Student: The target is an ImmA/IrrE family metallo-endopeptidase from Eubacteriales: MRIPEKVKVLYKEYRISEQVNLHDEKGELFGQIHYLPQEIVLNADAAEEQKKATLVHEIVHALDEMYNIGLKEKQVEKLGTALYMLQKDNPGLFSE

The starting nanobody, numbered sequentially along its chain, is: QVQLVESGGGLVQAGGSLRLSCAASGRTDDIYGMGWFRQAPGKEREFVAVVIWSSGRTDYAHSVKGRFTISRDNAKNTVYLQMNSLKPEDTAVYYCAVKMPLNSHRMSYYWGQGTQVTVSS

The predicted pose of the binder on its target:
């Protein structure tokens, strides 16, 4: 899997960028999604495979938002990990 | 679990040097970064220096820039702090810290037991 510059989820496009010192009031983060500005920000200091796993985690948040699924954060964590491993173990699953 | 073993602290005269070491063992394959904090008596623990494991990027507190150098040995999962031109105000307990993924979103911090550095005038 490669980290793209943007991802389209339903009719919305989320820009993907990297930032050093990514954190919130609770501490340092690997990633964030901002729904209104349509941004996904990854921690620039993370290892490449960690960035990819985190991107899938944030995409699950985007899917949850756009499709009104109602996932809890723990479900997003587990589903994100499962989907990351699925695409890693099955190259081309989502391509023609 | 990760375990941290610190060494290298002691008593030194002002202007002198010390080298601190901290070795990580156990869970070490996903270290995000390692660094040092310090706490003087009656003060809050403060940041000293950090090295990011993937990039080698370093950062320092303003009070130690130019005098302290953080480095790493990835093969030994060890971080070092070279402390030069030591001042009495550097006197503190120095704590090794390691940052590791908690999950795809958050990090966990693990701390060493601390090593005393005393700088006499």
């Amino acid at each position: 899997m490669r980290i793209p510059e943007k991802v389209k989820v339903l009719y919305k496009e989320y820009r993907i960028s990297e930032q050093v010192n990514l954190h919130d009031e609770k501490g340092e983060l690997f990633g964030q999604i901002h729904y209104l500005p349509q941004e996904i920000v990854l921690n620039a200091d993370a290892a490449e495979e960690q960035k990819k796993a985190t991107l899938v985690h944030e995409i699950v948040h985007a899917l949850d938002e756009m499709y009104n699924i109602g996932l809890k954060e723990k479900q997003v964590e587990k589903l994100g990990t499962a989907l990351y491993m699925l695409q890693k173990d099955n190259p081309g699953l989502f391509s023609e | 679990q990760v375990q941290l073993v610190e060494s290298g602290g002691g008593l030194v005269q002002a202007g002198g040097s010390l080298r601190l070491s901290c070795a990580a063992s156990g869970r070490t394959d996903d270290i995000y970064g390692m660094g040092w904090f310090r706490q003087a008596p009656g003060k809050e623990r403060e940041f000293v220096a950090v090295v990011i494991w993937s990039s080698g990027r370093t950062d320092y507190a303003h009070s130690v820039k130019g005098r302290f150098t953080i480095s790493r040995d990835n093969a030994k999962n060890t971080v070092y702090l070279q402390m030069n031109s030591l001042k009495p105000e550097d006197t503190a307990v120095y704590y090794c810290a390691v940052k590791m993924p908690l999950n795809s979103h958050r990090m966990s911090y693990y701390w060493g037991q601390g090593t005393q550095v005393t700088v006499s005038s």

Tutor: None of these binders has been made or tested; all structures and binding effects are predictions.

Student: Does binding survive S104L with R106K, both in CDR3, intact?

Tutor: No, it is predicted to weaken. S104 hydrogen-bonds to the target's T54 and H57, while R106 forms a salt bridge with its D24. Leucine lacks the hydroxyl and lysine has a shorter reach, but the variant has no reliable pose to show which matters.

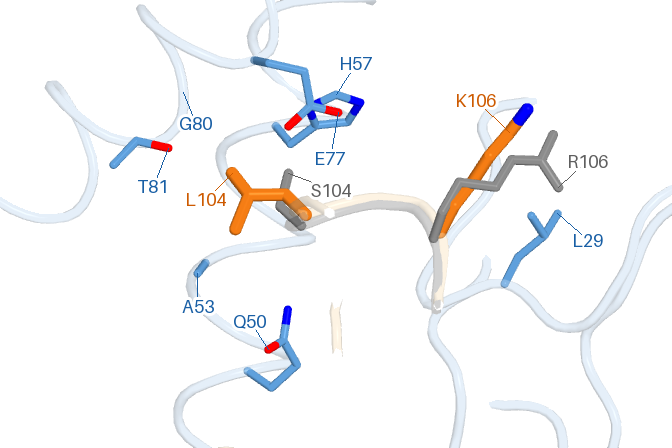
S104L and R106K near target L29, H57 and E77, with old side chains gray, new ones orange and target residues blue. Throughout, dashed lines are the polar contacts of just the one model drawn; only those that persist from model to model count as bonds in the text.

Student: Is binding increased, decreased or unchanged by Y32D in CDR1 with R57K in CDR2?

Tutor: Sharply decreased, in the prediction, with no dependable pose. Y32 lies against the target's E28, F30, D45 and A46, and R57 pairs with D45. Aspartate may be repelled by that acidic patch, though lysine could contribute too.

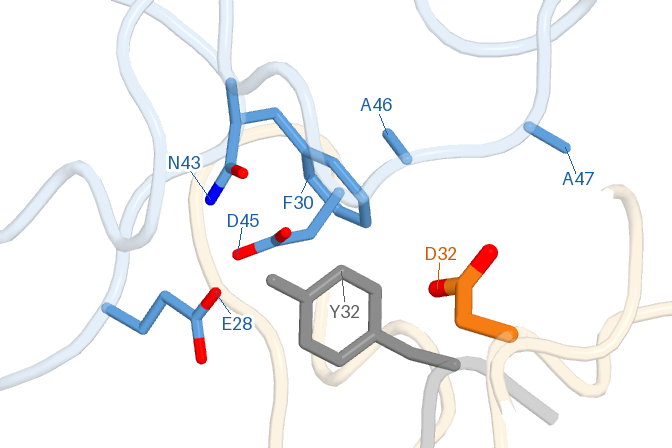
Y32D beside target E28, F30 and D45.

Student: What happens with H105R and M107L in CDR3?

Tutor: Binding likely goes up. R105 keeps the backbone hydrogen bond to the target's F30 and adds salt bridges to its helix residues E58 and E73. L107 packs against E28 and F30 as methionine does, adding a backbone bond to E28. Both could help, and this variant becomes the parent sequence.

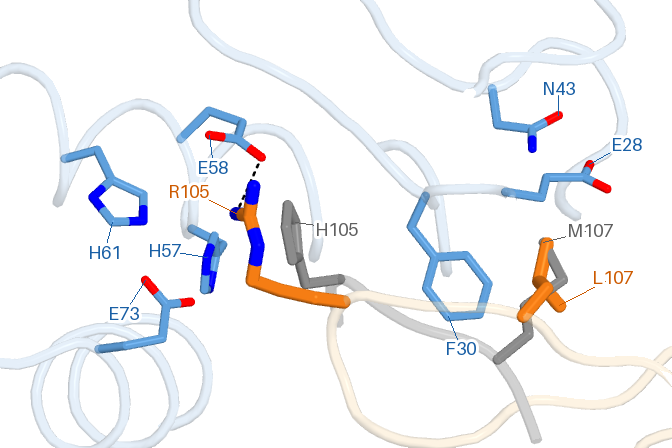
H105R and M107L with target E28, F30, E58 and E73.

Student: Does binding hold up under I52N with R57H in CDR2?

Tutor: No, it is predicted to weaken greatly. N52 trades packing on the target's D45 for a hydrogen bond to its backbone. H57 in the binder, shorter than arginine and mostly uncharged, loses both the D45 salt bridge and the contact with target V20.

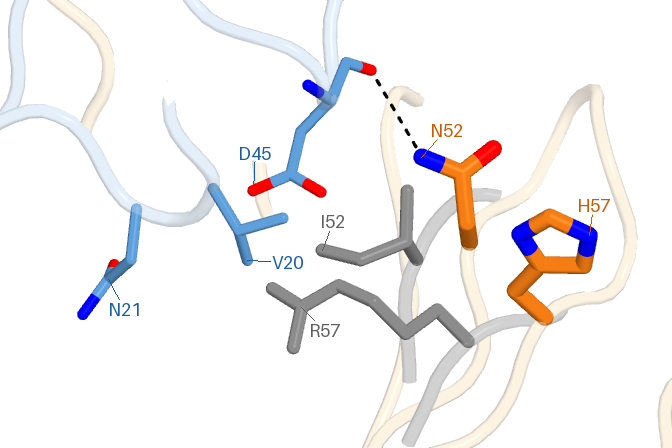
I52N and R57H near target V20 and D45.

Student: How would you classify R57Y alone?

Tutor: As a large predicted decrease, without a trustworthy pose. Tyrosine cannot form a salt bridge with the target's D45, which suggests that arginine's charge matters here.

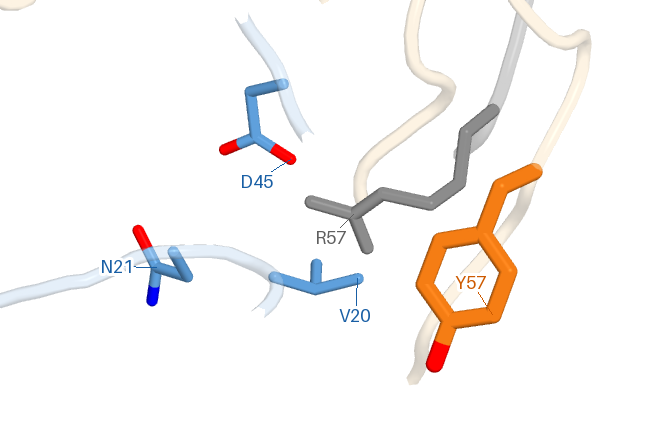
R57Y near target V20, N21 and D45.

Student: What happens in the L107Y variant?

Tutor: Binding likely drops steeply, and the pose is uncertain. Leucine fits against the target's E28 and F30, where a rigid aromatic ring may be too bulky.

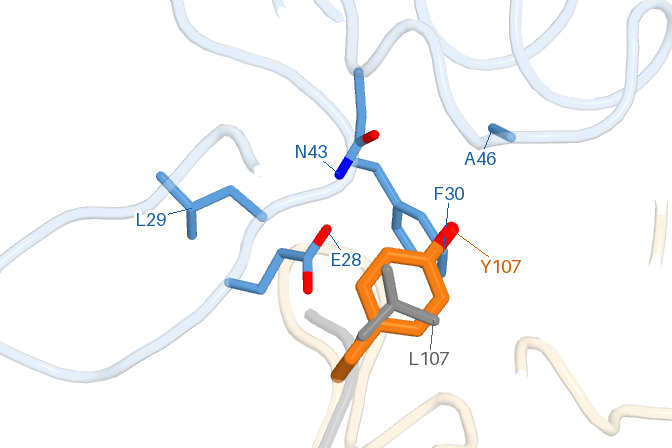
L107Y beside target E28 and F30.

Student: Does binding survive S55Y in CDR2 with S104H in CDR3?

Tutor: Yes, and it is predicted to improve. S55 has no lasting contact, whereas tyrosine reaches far enough to hydrogen-bond with the target's helix residues E48 and K51. H104 packs against target E77 instead of hydrogen-bonding to it. Their shares are unresolved, and both enter the parent sequence.

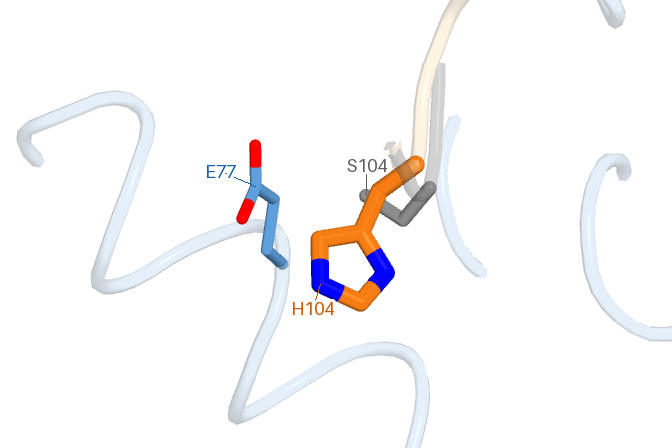
S104H beside target E77.

Student: How do you classify Y55I with R106G?

Tutor: Predicted binding is greatly decreased, with no reliable pose. Isoleucine cannot make tyrosine's hydrogen bonds. Glycine removes the side chain that pairs with the target's D24 and lies along K26 and L29, and it may also loosen CDR3.

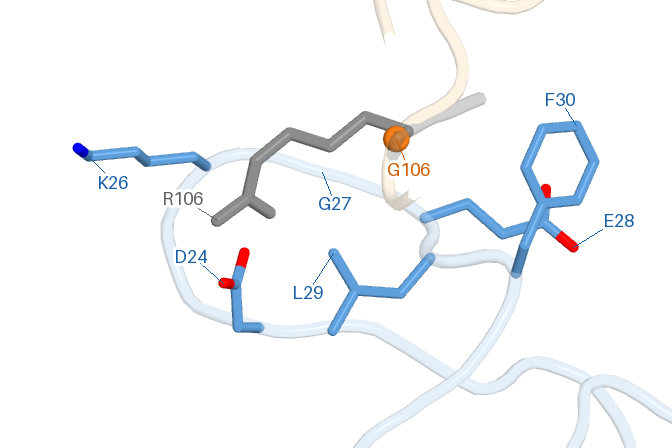
R106G by the target loop from D24 to F30.

Student: What about R57Y with R106F?

Tutor: Binding likely falls a long way, and no pose is convincing. Neutral rings replace the partners of the target's D45 and D24. R57Y is already costly alone, so this says little about phenylalanine.

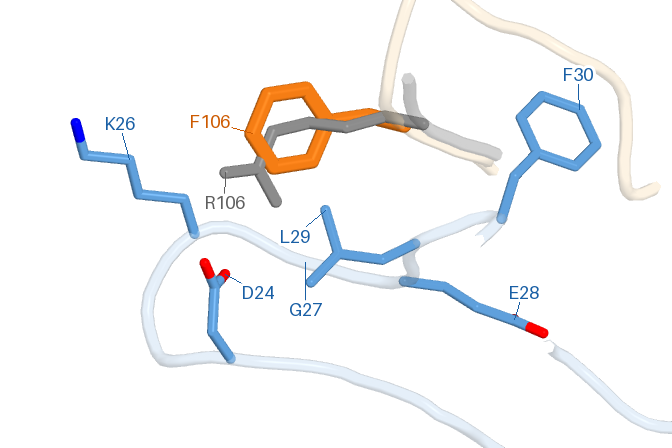
R106F, overlaid on the parent's pose, near target D24, K26 and L29.

Student: Does binding stay intact with Y55S and R105H?

Tutor: No, the predicted loss is large. S55 gives up the bonds to target E48 and K51 and only grazes D45. H105 keeps the backbone bond to F30, but a hydrogen bond to E58 replaces the salt bridges to E58 and E73, probably a poor exchange among these acidic residues.

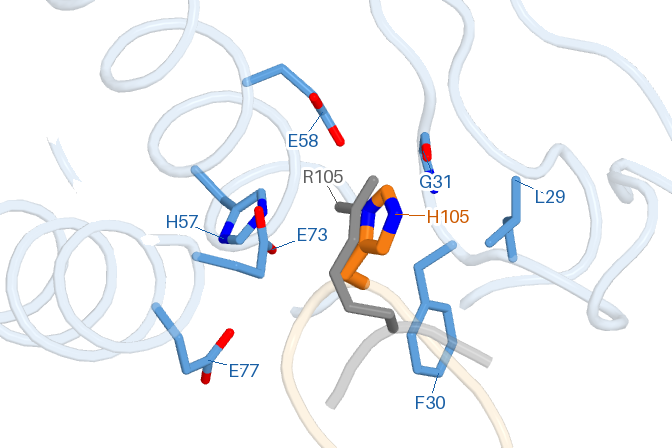
R105H near target F30, E58 and E73.

Student: Which way does Y55N with R106G move binding?

Tutor: Far down, as modelled. N55 hydrogen-bonds to the target's D45 instead of E48 and K51. G106 loses the D24 salt bridge and the packing along K26, and merely brushes L29 and F30.

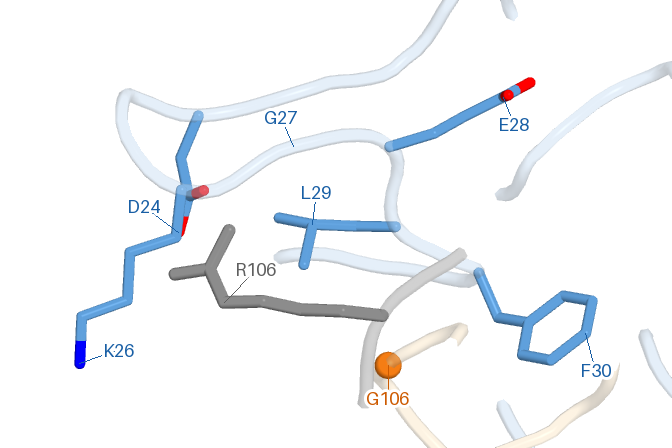
R106G with target D24, K26, L29 and F30.

Student: What happens with P101T and R106E in CDR3?

Tutor: Binding likely falls sharply, and the pose is unresolved. P101 rests on the target's F30 and may stiffen CDR3, a role threonine would fill poorly. Glutamate would also put a negative charge near target D24.

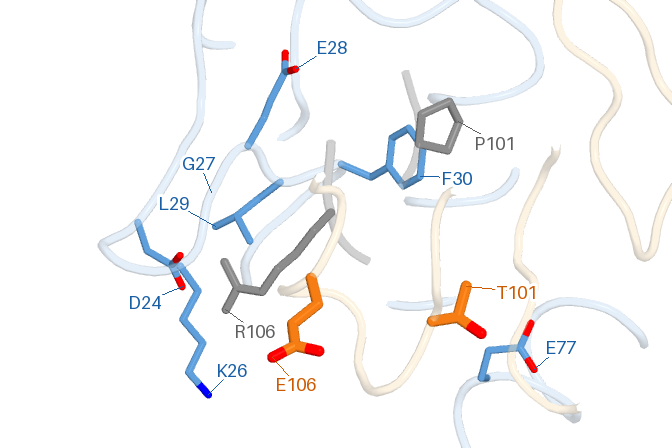
P101T and R106E near target D24 and F30.

Student: Does binding survive Y32T with L107I intact?

Tutor: No, it is expected to weaken. I107 keeps leucine's contacts, while the small T32 no longer reaches the target's F30 and A46. The missing ring is the likelier cause, though neither substitution is isolated.

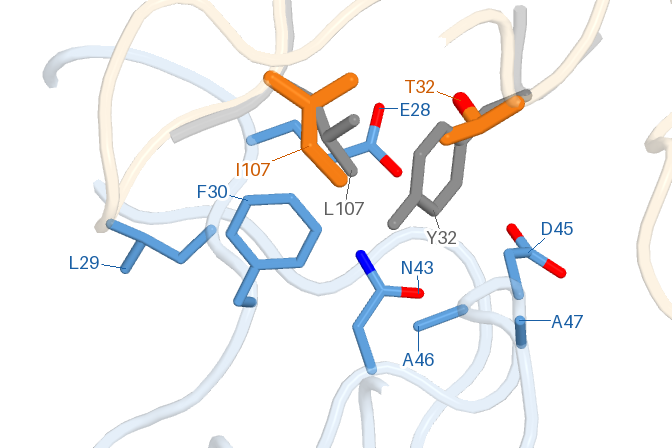
Y32T and L107I near target E28, F30 and A46.

Student: How would you classify R105Y?

Tutor: As a predicted decrease. Tyrosine keeps the backbone bond to the target's F30 and hydrogen-bonds to E73 and E77, but the salt bridges to E58 and E73 disappear. Neutral hydrogen bonds apparently cannot fully replace a positive charge here.

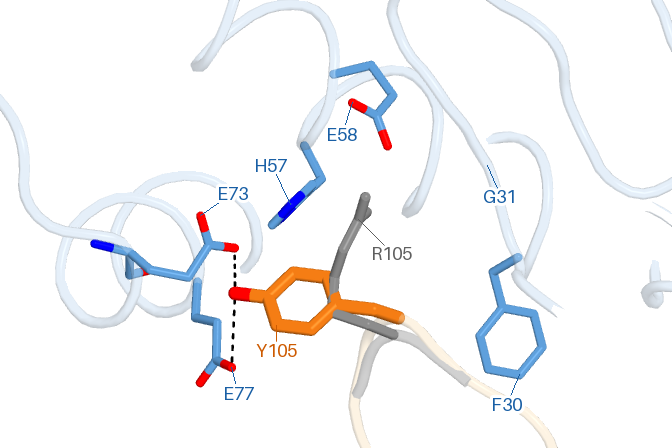
R105Y among target H57, E58, E73 and E77.

Student: What becomes of binding with P101N and R106G?

Tutor: It likely drops heavily, with no dependable pose. The proline that packs on target F30 and the arginine that pairs with D24 are both gone, and a more flexible CDR3 may add to the cost.

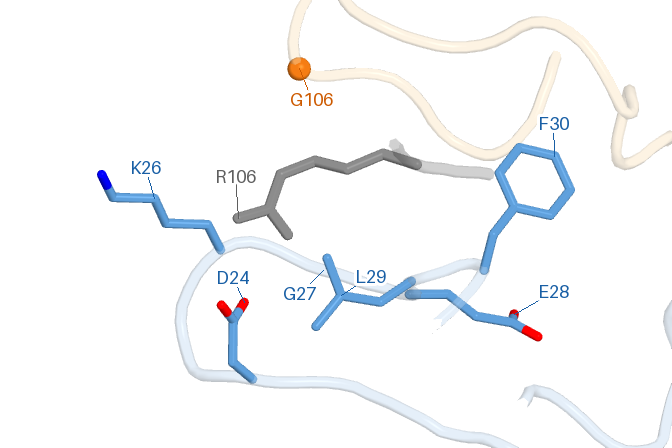
R106G, overlaid on the parent's pose, near target D24, K26 and L29.

Student: Does binding hold with Y55S and L107M?

Tutor: Yes, it is predicted to stay about the same, and the parent sequence is kept. S55 loses the bonds to target E48 and K51. M107 still packs against E28 and F30, without the backbone bond. Since Y55S is tolerated here, the earlier loss when it accompanies R105H probably comes mainly from position 105.

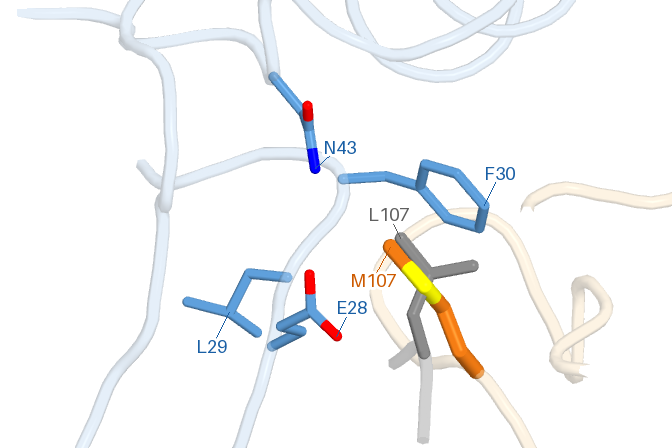
L107M beside target E28 and F30.

Student: How do you classify R57Y now that the parent sequence carries Y55 and H104?

Tutor: As a large predicted decrease again. Tyrosine makes no lasting contact, giving up the target's V20 and D45. The binder's K99 picks up a salt bridge to D45, but that apparently does not compensate.

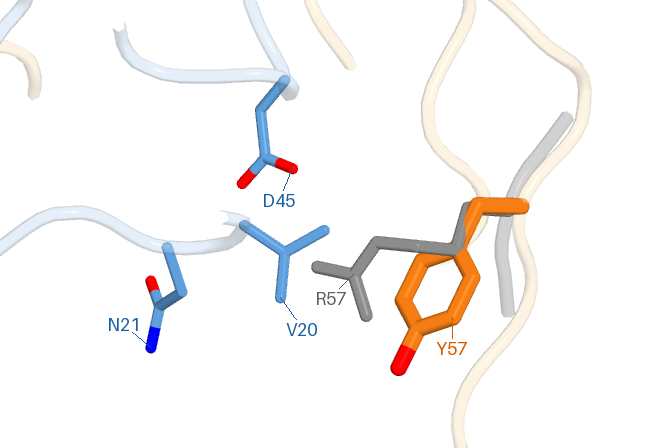
R57Y with target V20 and D45.

Student: What happens in the Y32F variant?

Tutor: Binding likely goes up. Phenylalanine keeps the packing on the target's F30 and A46 and adds D45. The tyrosine hydroxyl has no steady partner in the parent sequence, so removing it may spare the cost of burying a polar group. This variant becomes the parent sequence.

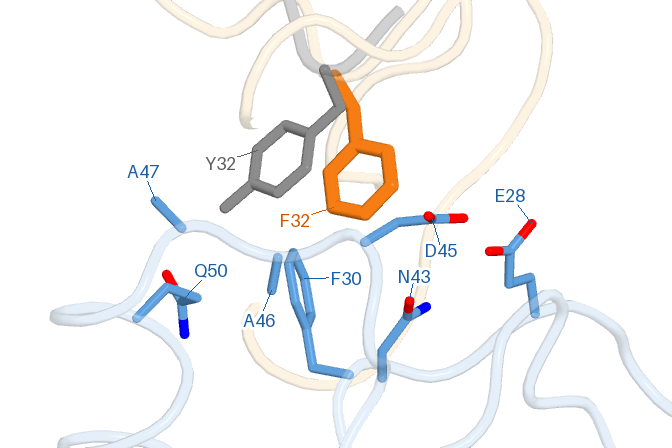
Y32F beside target F30, D45 and A46.

Student: Which design is best overall?

Tutor: That one, carrying Y32F, S55Y, S104H, H105R and M107L. It is predicted to bind far better than the start, with a confidently modelled interface: QVQLVESGGGLVQAGGSLRLSCAASGRTDDIFGMGWFRQAPGKEREFVAVVIWSYGRTDYAHSVKGRFTISRDNAKNTVYLQMNSLKPEDTAVYYCAVKMPLNHRRLSYYWGQGTQVTVSS

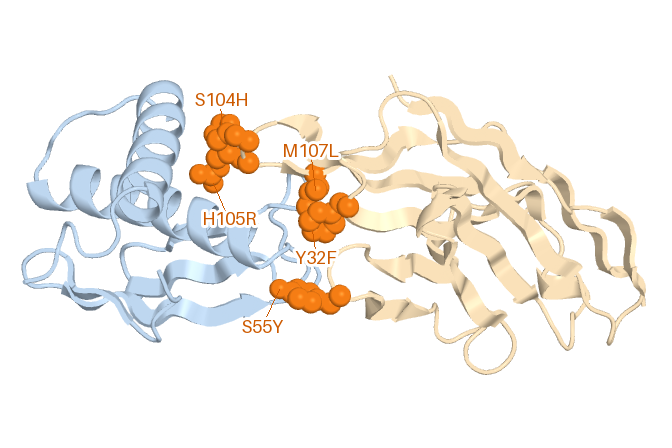
The final complex, target pale blue and binder pale orange, with side chains that differ from the start as orange spheres.

Student: So what does this target want from a binder?

Tutor: The predictions favor positive charges facing its acidic surface. The clearest case is the binder's R57 against target D45. R106 pairs with target D24 and K99 with E28, although R106 is only changed alongside other residues and K99 is never varied. Arginine is also preferred at 105, with its backbone bonded to target F30. Its salt bridges to E58 and E73 are absent from the final model, so that explanation remains tentative.

Around the target's F30, the predictions favor nonpolar packing: phenylalanine at binder position 32, probably proline at 101, and leucine or methionine at 107. Y55 and H104 extend the interface to the target's helices and help as a pair, though Y55 appears replaceable.

They argue against replacing the arginines at 57, 105 or 106, putting tyrosine at 107, and placing small or acidic side chains at 32.